Engineer: The target is an anti-anti-sigma factor from Geodermatophilus.

Target sequence: MTAHPEDVRPLPGSMTVRDEGDGPVLCLRGEVDTEVATRFKQRQGRTPLLVDAIDAAGVSFLSSTALSILARCVEAAFAVGRRPVLRASSPIVERMLQLSGLQDDFDRPPGTSGRSEPPN

Starting nanobody, numbered sequentially along the chain: DVQLVESGGGLVHPGGSLRLSCAASGRTSSIRITGWFRQAPGKDREFVAAIVRSSGITYYADSVQGRFTISRDNDKNSVYLQMNSLKPEDTAVYYCAAILYNLGGSSRRRYGYWGRGTQVTVSS

Folding the sequences together gives this model.
Amino acid sequence: MTAHPEDVRPLPGSMTVRDEGDGPVLCLRGEVDTEVATRFKQRQGRTPLLVDAIDAAGVSFLSSTALSILARCVEAAFAVGRRPVLRASSPIVERMLQLSGLQDDFDRPPGTSGRSEPPN
Amino acid sequence: DVQLVESGGGLVHPGGSLRLSCAASGRTSSIRITGWFRQAPGKDREFVAAIVRSSGITYYADSVQGRFTISRDNDKNSVYLQMNSLKPEDTAVYYCAAILYNLGGSSRRRYGYWGRGTQVTVSS
Repeated sequence: MTAHPEDVRPLPGSMTVRDEGDGPVLCLRGEVDTEVATRFKQRQGRTPLLVDAIDAAGVSFLSSTALSILARCVEAAFAVGRRPVLRASSPIVERMLQLSGLQDDFDRPPGTSGRSEPPN
Repeated sequence: DVQLVESGGGLVHPGGSLRLSCAASGRTSSIRITGWFRQAPGKDREFVAAIVRSSGITYYADSVQGRFTISRDNDKNSVYLQMNSLKPEDTAVYYCAAILYNLGGSSRRRYGYWGRGTQVTVSS
């Protein structure tokens, strides 16, 4: 009988940058609390946070530290003459963006054609 | 309420260097981000480089990364673009532009202030 590493569990949330061939994507999952966001900031250091998209599907909690990182993504996109892209989101993320005044700074994937429902 | 004036353009051989300057006047303390853009004949204007006034964070287009360096001198209200290892495809009119802090509506989201441009020509 051998021990398996299956007891290594991810933190309750994550914040990572993935290279998806055409450019980096900032991925947030689960409970992106202050600890998760602070570890991300430490790994990022002084590197500019310019990403092609943000994927925040499945986020169940978003700390103010994590929100400040999203604000940095907004700044980076504007600096290069783009609007930041929020490729996927969750209700808590949308609520936190609304409360912080960032809601309208993002481009979002188009909805399905033929729908009349407002995007937010 | 901010004016931007570019200088330092000219004609240079491939492999050469130029340094562009962008002098700002008016309400310069309101500048949030200063950027350089360029437009070649028949092409869309494209991003070159930018610097965030408060943090000093810099951004570069992939096509100029490692060859161009943006810097600032806050005492002179100036931003510089050092262009090394110039190539014929760098030939364009170069524009300085600024995003100001949100003093009235959407200006915090886009470059709303632009200089007149300075020509850079890289040719044998």

Analyst: All structures and binding effects discussed here are predicted by computer, not measured in a laboratory.

Engineer: What do Ala50Gly and Tyr59Phe do in the nanobody's CDR2?

Analyst: The mutant is far inferior by the score, with no reliable placement on the target. Originally, Ala50 rests against target Ala79, and Tyr59 against target Pro48, Ala76, Ala79 and Val80. Losing either the methyl or the hydroxyl could unsettle that fit.

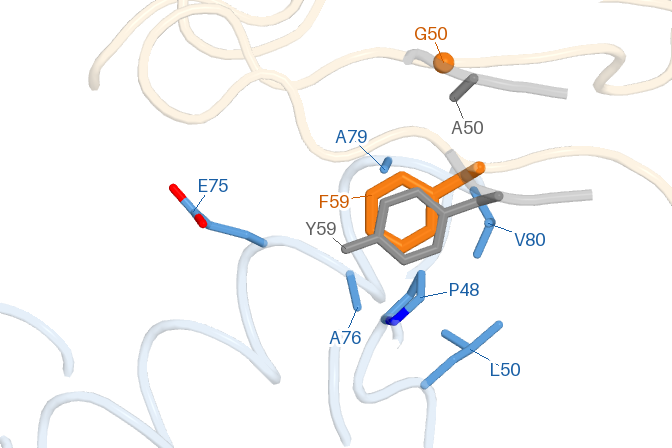
Tyr59Phe and Ala50Gly near target Pro48, Ala76, Ala79 and Val80, with old side chains gray, new ones orange and target residues blue. The close-ups each come from a single predicted structure, whose polar contacts are dashed; the discussion ignores those that don't recur across predictions.

Engineer: And Thr58Pro in CDR2 with Tyr111Leu in CDR3?

Analyst: By the score, this is far inferior, and its binding mode is uncertain. Thr58 only grazes target Pro48, but Tyr111 lies against target Ala79 and Gly81 and hydrogen-bonds to the Ala79 backbone. Leucine cannot supply that side-chain bond, and proline may distort CDR2.

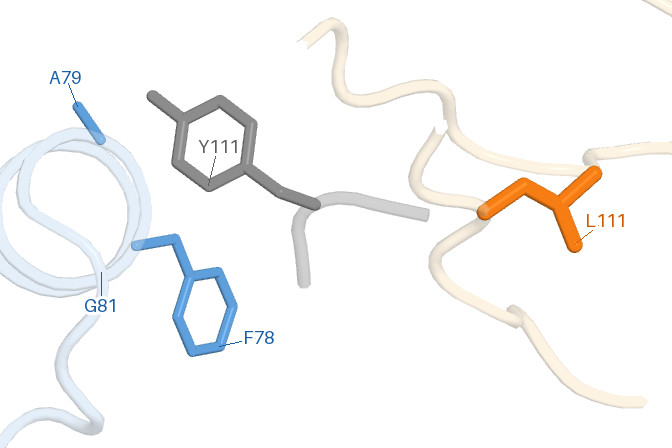
Tyr111Leu overlaid on the earlier pose, beside target Phe78, Ala79 and Gly81.

Engineer: What about Arg32Tyr in CDR1 with Ile57Thr in CDR2?

Analyst: That pair is superior by the score and replaces the starting design as the reference. Arg32's salt bridge to target Glu75 gives way to tyrosine's hydrogen bond and packing, which may suit this helical surface better. Thr57 brushes Glu75 where isoleucine had no stable contact, and framework Phe47 gains target Ala79. Either change could contribute.

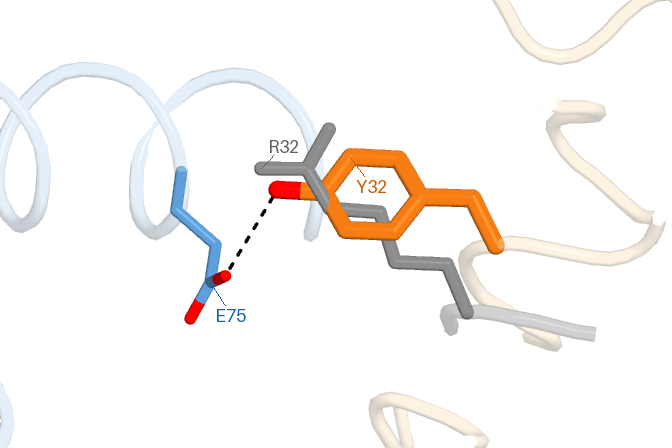
Arg32Tyr beside target Glu75.

Engineer: Suppose we combine Ala50Ile, Tyr59Arg and, in CDR3, Ser107Arg?

Analyst: The result is far inferior by the score, without a dependable pose. Isoleucine may crowd target Ala79, while arginine removes the Tyr59 ring, which in the reference both packs and hydrogen-bonds to target Glu75. Ser107 has no lasting contact to lose.

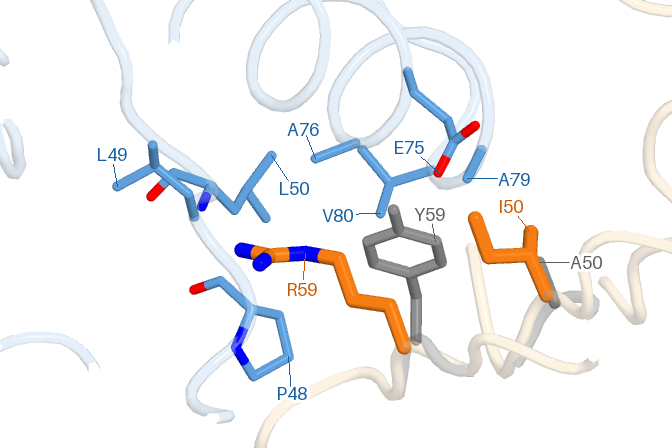
Tyr59Arg and Ala50Ile overlaid on the earlier pose, near target Pro48, Glu75, Ala76, Ala79 and Val80.

Engineer: How does Tyr32Trp fare with Arg53Thr in CDR2?

Analyst: It is superior by the score, so both changes enter the reference. Tryptophan gives up the hydrogen bond but spans target Glu75 and Phe78, suggesting that broader packing can compensate. Binder position 53 makes no consistent contact either way, though its change may still matter.

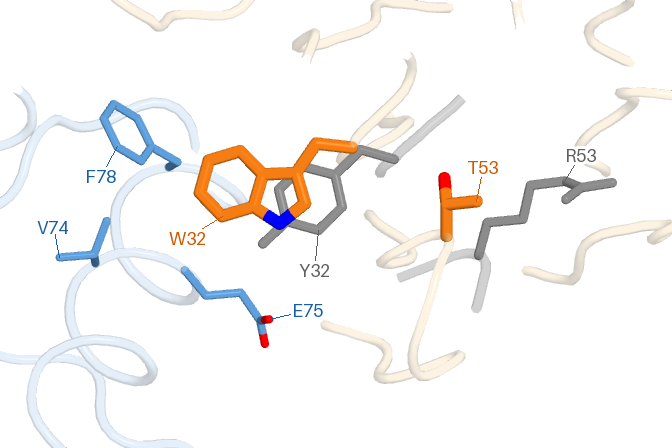
Tyr32Trp and Arg53Thr, with target Val74, Glu75 and Phe78.

Engineer: What happens with Ala50Val and, in CDR3, Arg109Asp?

Analyst: This mutant comes out far inferior by the score and cannot be placed with confidence. Arg109 lies against target Phe78, shares a backbone hydrogen bond with target Arg83 and forms a salt bridge with target Asp105. Aspartate would probably repel Asp105, and valine may be too bulky against target Ala79.

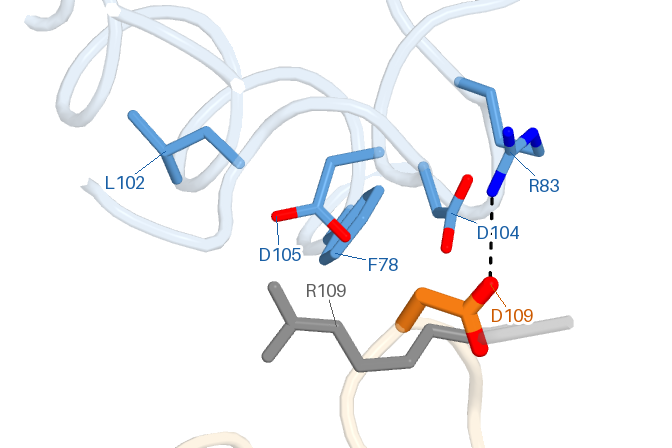
Arg109Asp near target Phe78, Arg83 and Asp105.

Engineer: Take Ile33Ser in CDR1, with Ile99Met and Arg109Lys in CDR3.

Analyst: Together they are inferior by the score. Ile33 covers target Phe78 and Ala79, whereas serine only skims Ala79. Met99 keeps isoleucine's Phe78 contact, and Lys109 keeps Phe78 and the salt bridge but drops the bond with target Arg83. Although binder Trp32 gains Ala79, Phe47 loses it and Tyr59 loses its hydrogen bond, suggesting a looser fit.

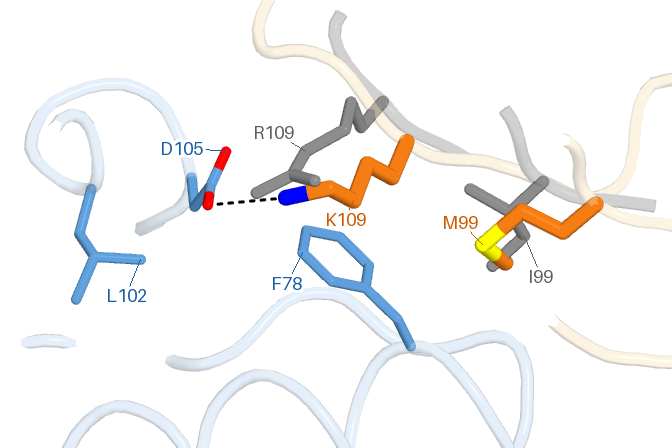
Arg109Lys and Ile99Met near target Phe78, Leu102 and Asp105.

Engineer: And Trp32Arg with Arg108Lys in CDR3?

Analyst: Inferior to the reference by the score. Arg32 scarcely reaches target Glu75 and loses Phe78, so opposite charge seems a poor substitute for a ring. Arg108 leans on target Arg83 despite their like charges; lysine holds no contact, and binder Arg109's bond with Arg83 also disappears.

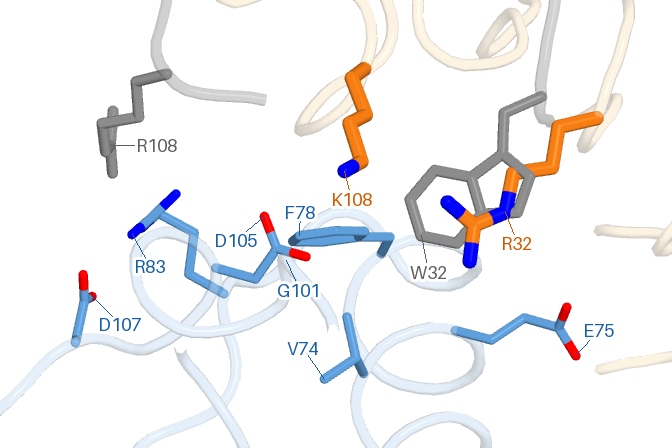
Trp32Arg and Arg108Lys with target Glu75, Phe78, Arg83 and Asp105.

Engineer: What if Arg108Lys comes with Tyr111Asp instead?

Analyst: By the score it is inferior, and the nanobody shifts position. Lys108 leaves target Arg83 and grazes target Asp104. Asp111 loses all of tyrosine's contacts, plausibly because it is too short and polar for target Ala79 and Gly81. Binder Arg109 disengages, and Arg110 takes over the salt bridge to target Asp105.

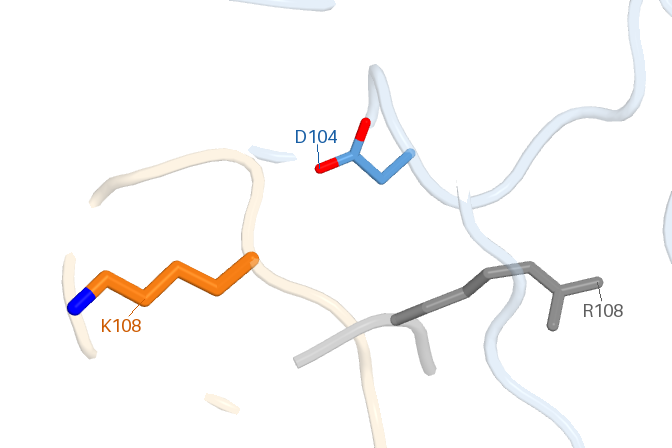
Arg108Lys near target Asp104, with the old binder overlaid on the new pose.

Engineer: How about Trp32Tyr with Ile99Val and Leu103Pro in CDR3?

Analyst: This combination is superior by the score and becomes the reference. Tyr32 keeps target Glu75 but gives up Phe78, which the shorter Val99 now only brushes. Neither residue at binder position 103 holds a target contact. The contacts do not explain the gain; proline might stiffen the loop helpfully, but that is conjecture.

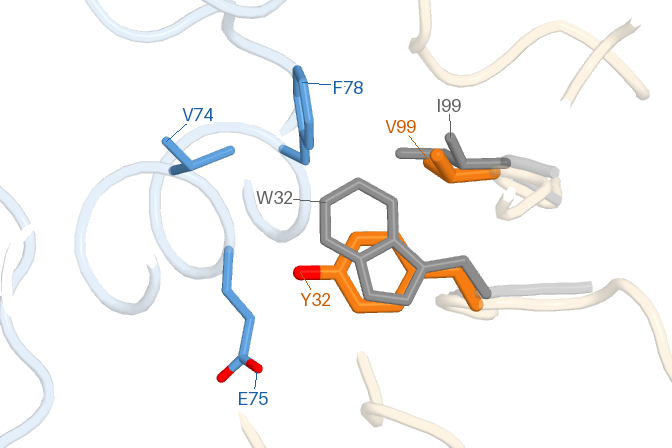
Trp32Tyr and Ile99Val beside target Val74, Glu75 and Phe78.

Engineer: What comes of Tyr32Arg with Arg109Lys?

Analyst: A mutant far inferior by the score. Arginine makes only slight contact with target Glu75, where the ring sat firmly. Lys109 retains target Phe78 and Asp105 but not the bond with Arg83, and binder Phe47 and Arg108 lose contacts too. Keeping a positive charge at 109 does not appear sufficient to hold this arrangement.

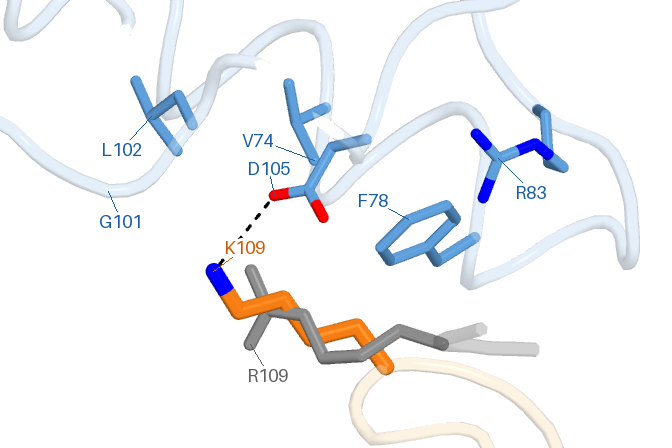
Arg109Lys near target Phe78, Arg83 and Asp105.

Engineer: And Tyr32Asp with Val52Thr in CDR2?

Analyst: They leave the design far inferior by the score. Thr52 sits against target Glu75 just as valine does, but Asp32 loses touch with the target. Replacing a ring with a negative charge beside glutamate is the likelier cause, though it is not isolated.

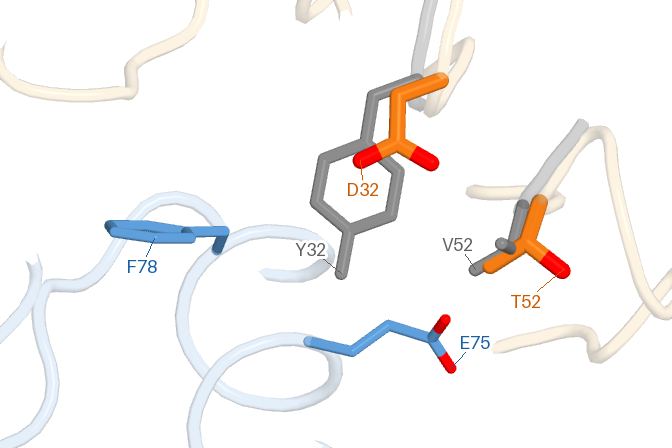
Tyr32Asp and Val52Thr near target Glu75 and Phe78.

Engineer: Where do Val99Met and Arg109Glu leave us?

Analyst: With a design inferior by the score. Methionine restores packing against target Phe78, but Glu109 loses all of arginine's contacts, probably repelled by target Asp105. Binder Ile33 also loses Phe78, even as Arg110 reaches it and Tyr32 gains a hydrogen bond to target Glu75.

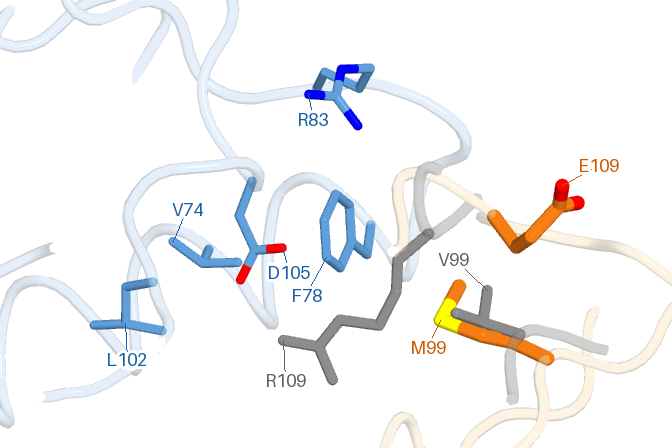
Arg109Glu and Val99Met near target Phe78, Arg83 and Asp105.

Engineer: Consider Tyr32Leu, Thr57Gln and Tyr59Arg.

Analyst: The mutant is far inferior by the score, and no trustworthy pose emerges. In the reference, all three positions meet target Glu75, Thr57 only lightly. Removing both rings may strip too much packing from that helix.

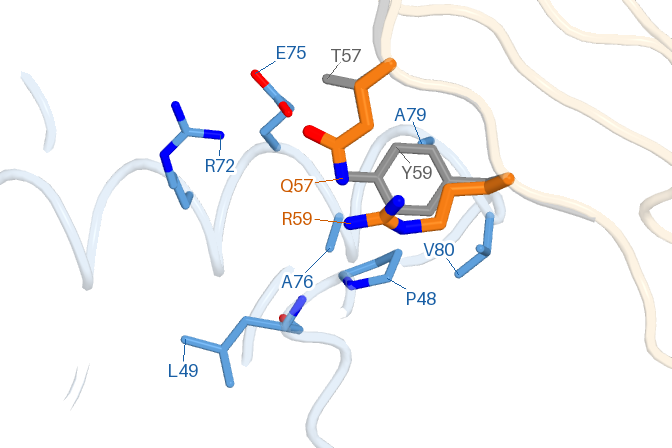
Tyr59Arg and Thr57Gln overlaid on the earlier pose, near target Pro48, Glu75, Ala76 and Ala79.

Engineer: What about Ile33Ser with Arg109His?

Analyst: By the score, that is far inferior, and the pose moves. Ser33 keeps target Ala79 and hydrogen-bonds to its backbone, but loses Phe78. Histidine, shorter and mostly neutral, loses arginine's contacts and just skims target Gly81. Binder Tyr32 slides from Glu75 to Ala79, while framework Phe37 and Phe47 lose Gly81 and Ala79 respectively. One new bond apparently cannot repay those losses.

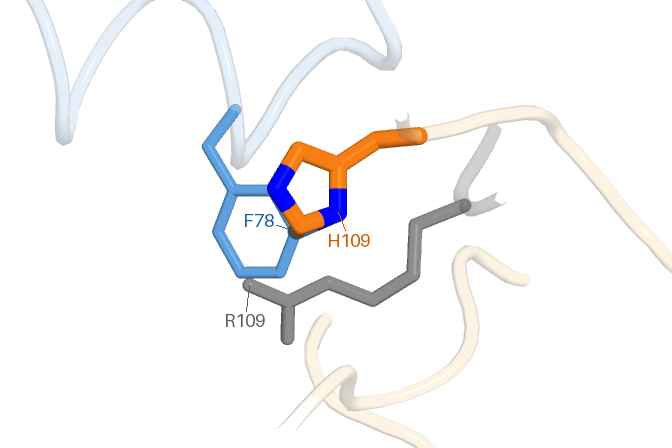
Arg109His near target Phe78, with the old binder overlaid on the new pose.

Engineer: Which design is best overall?

Analyst: The reference carrying Arg32Tyr, Arg53Thr, Ile57Thr, Ile99Val and Leu103Pro. It is far superior to the start by the score, with a confidently predicted interface.

Final sequence: DVQLVESGGGLVHPGGSLRLSCAASGRTSSIYITGWFRQAPGKDREFVAAIVTSSGTTYYADSVQGRFTISRDNDKNSVYLQMNSLKPEDTAVYYCAAVLYNPGGSSRRRYGYWGRGTQVTVSS

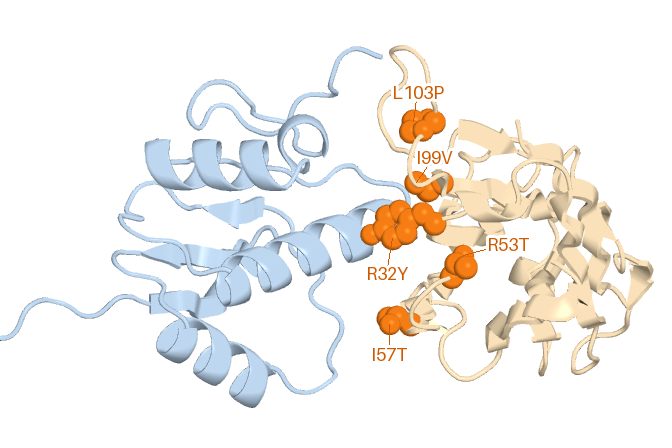
The final complex, with the target pale blue, the binder pale orange and side chains differing from the start as orange spheres.

Engineer: What does this target want from a binder?

Analyst: The predictions favor close packing over the target helix from Glu75 to Val80, although paired and triple changes leave individual roles inferred. On the binder, that means an aromatic ring at 32 and Val52 against Glu75, hydrophobic Ile33 over Phe78 and Ala79, and small Ala50 against Ala79. Framework Phe37 and Phe47 extend the cover to target Gly81 and Val80. Tyr59 and Tyr111 each combine packing with a hydrogen bond. Arg109 links target Phe78, Arg83 and Asp105, while Arg108 rests against Arg83.

The predictions argue against acidic residues at binder positions 32, 109 and 111, serine at 33, and glycine or branched side chains at 50. They also favor keeping the tyrosines at 59 and 111, and arginine over lysine at 108 and 109.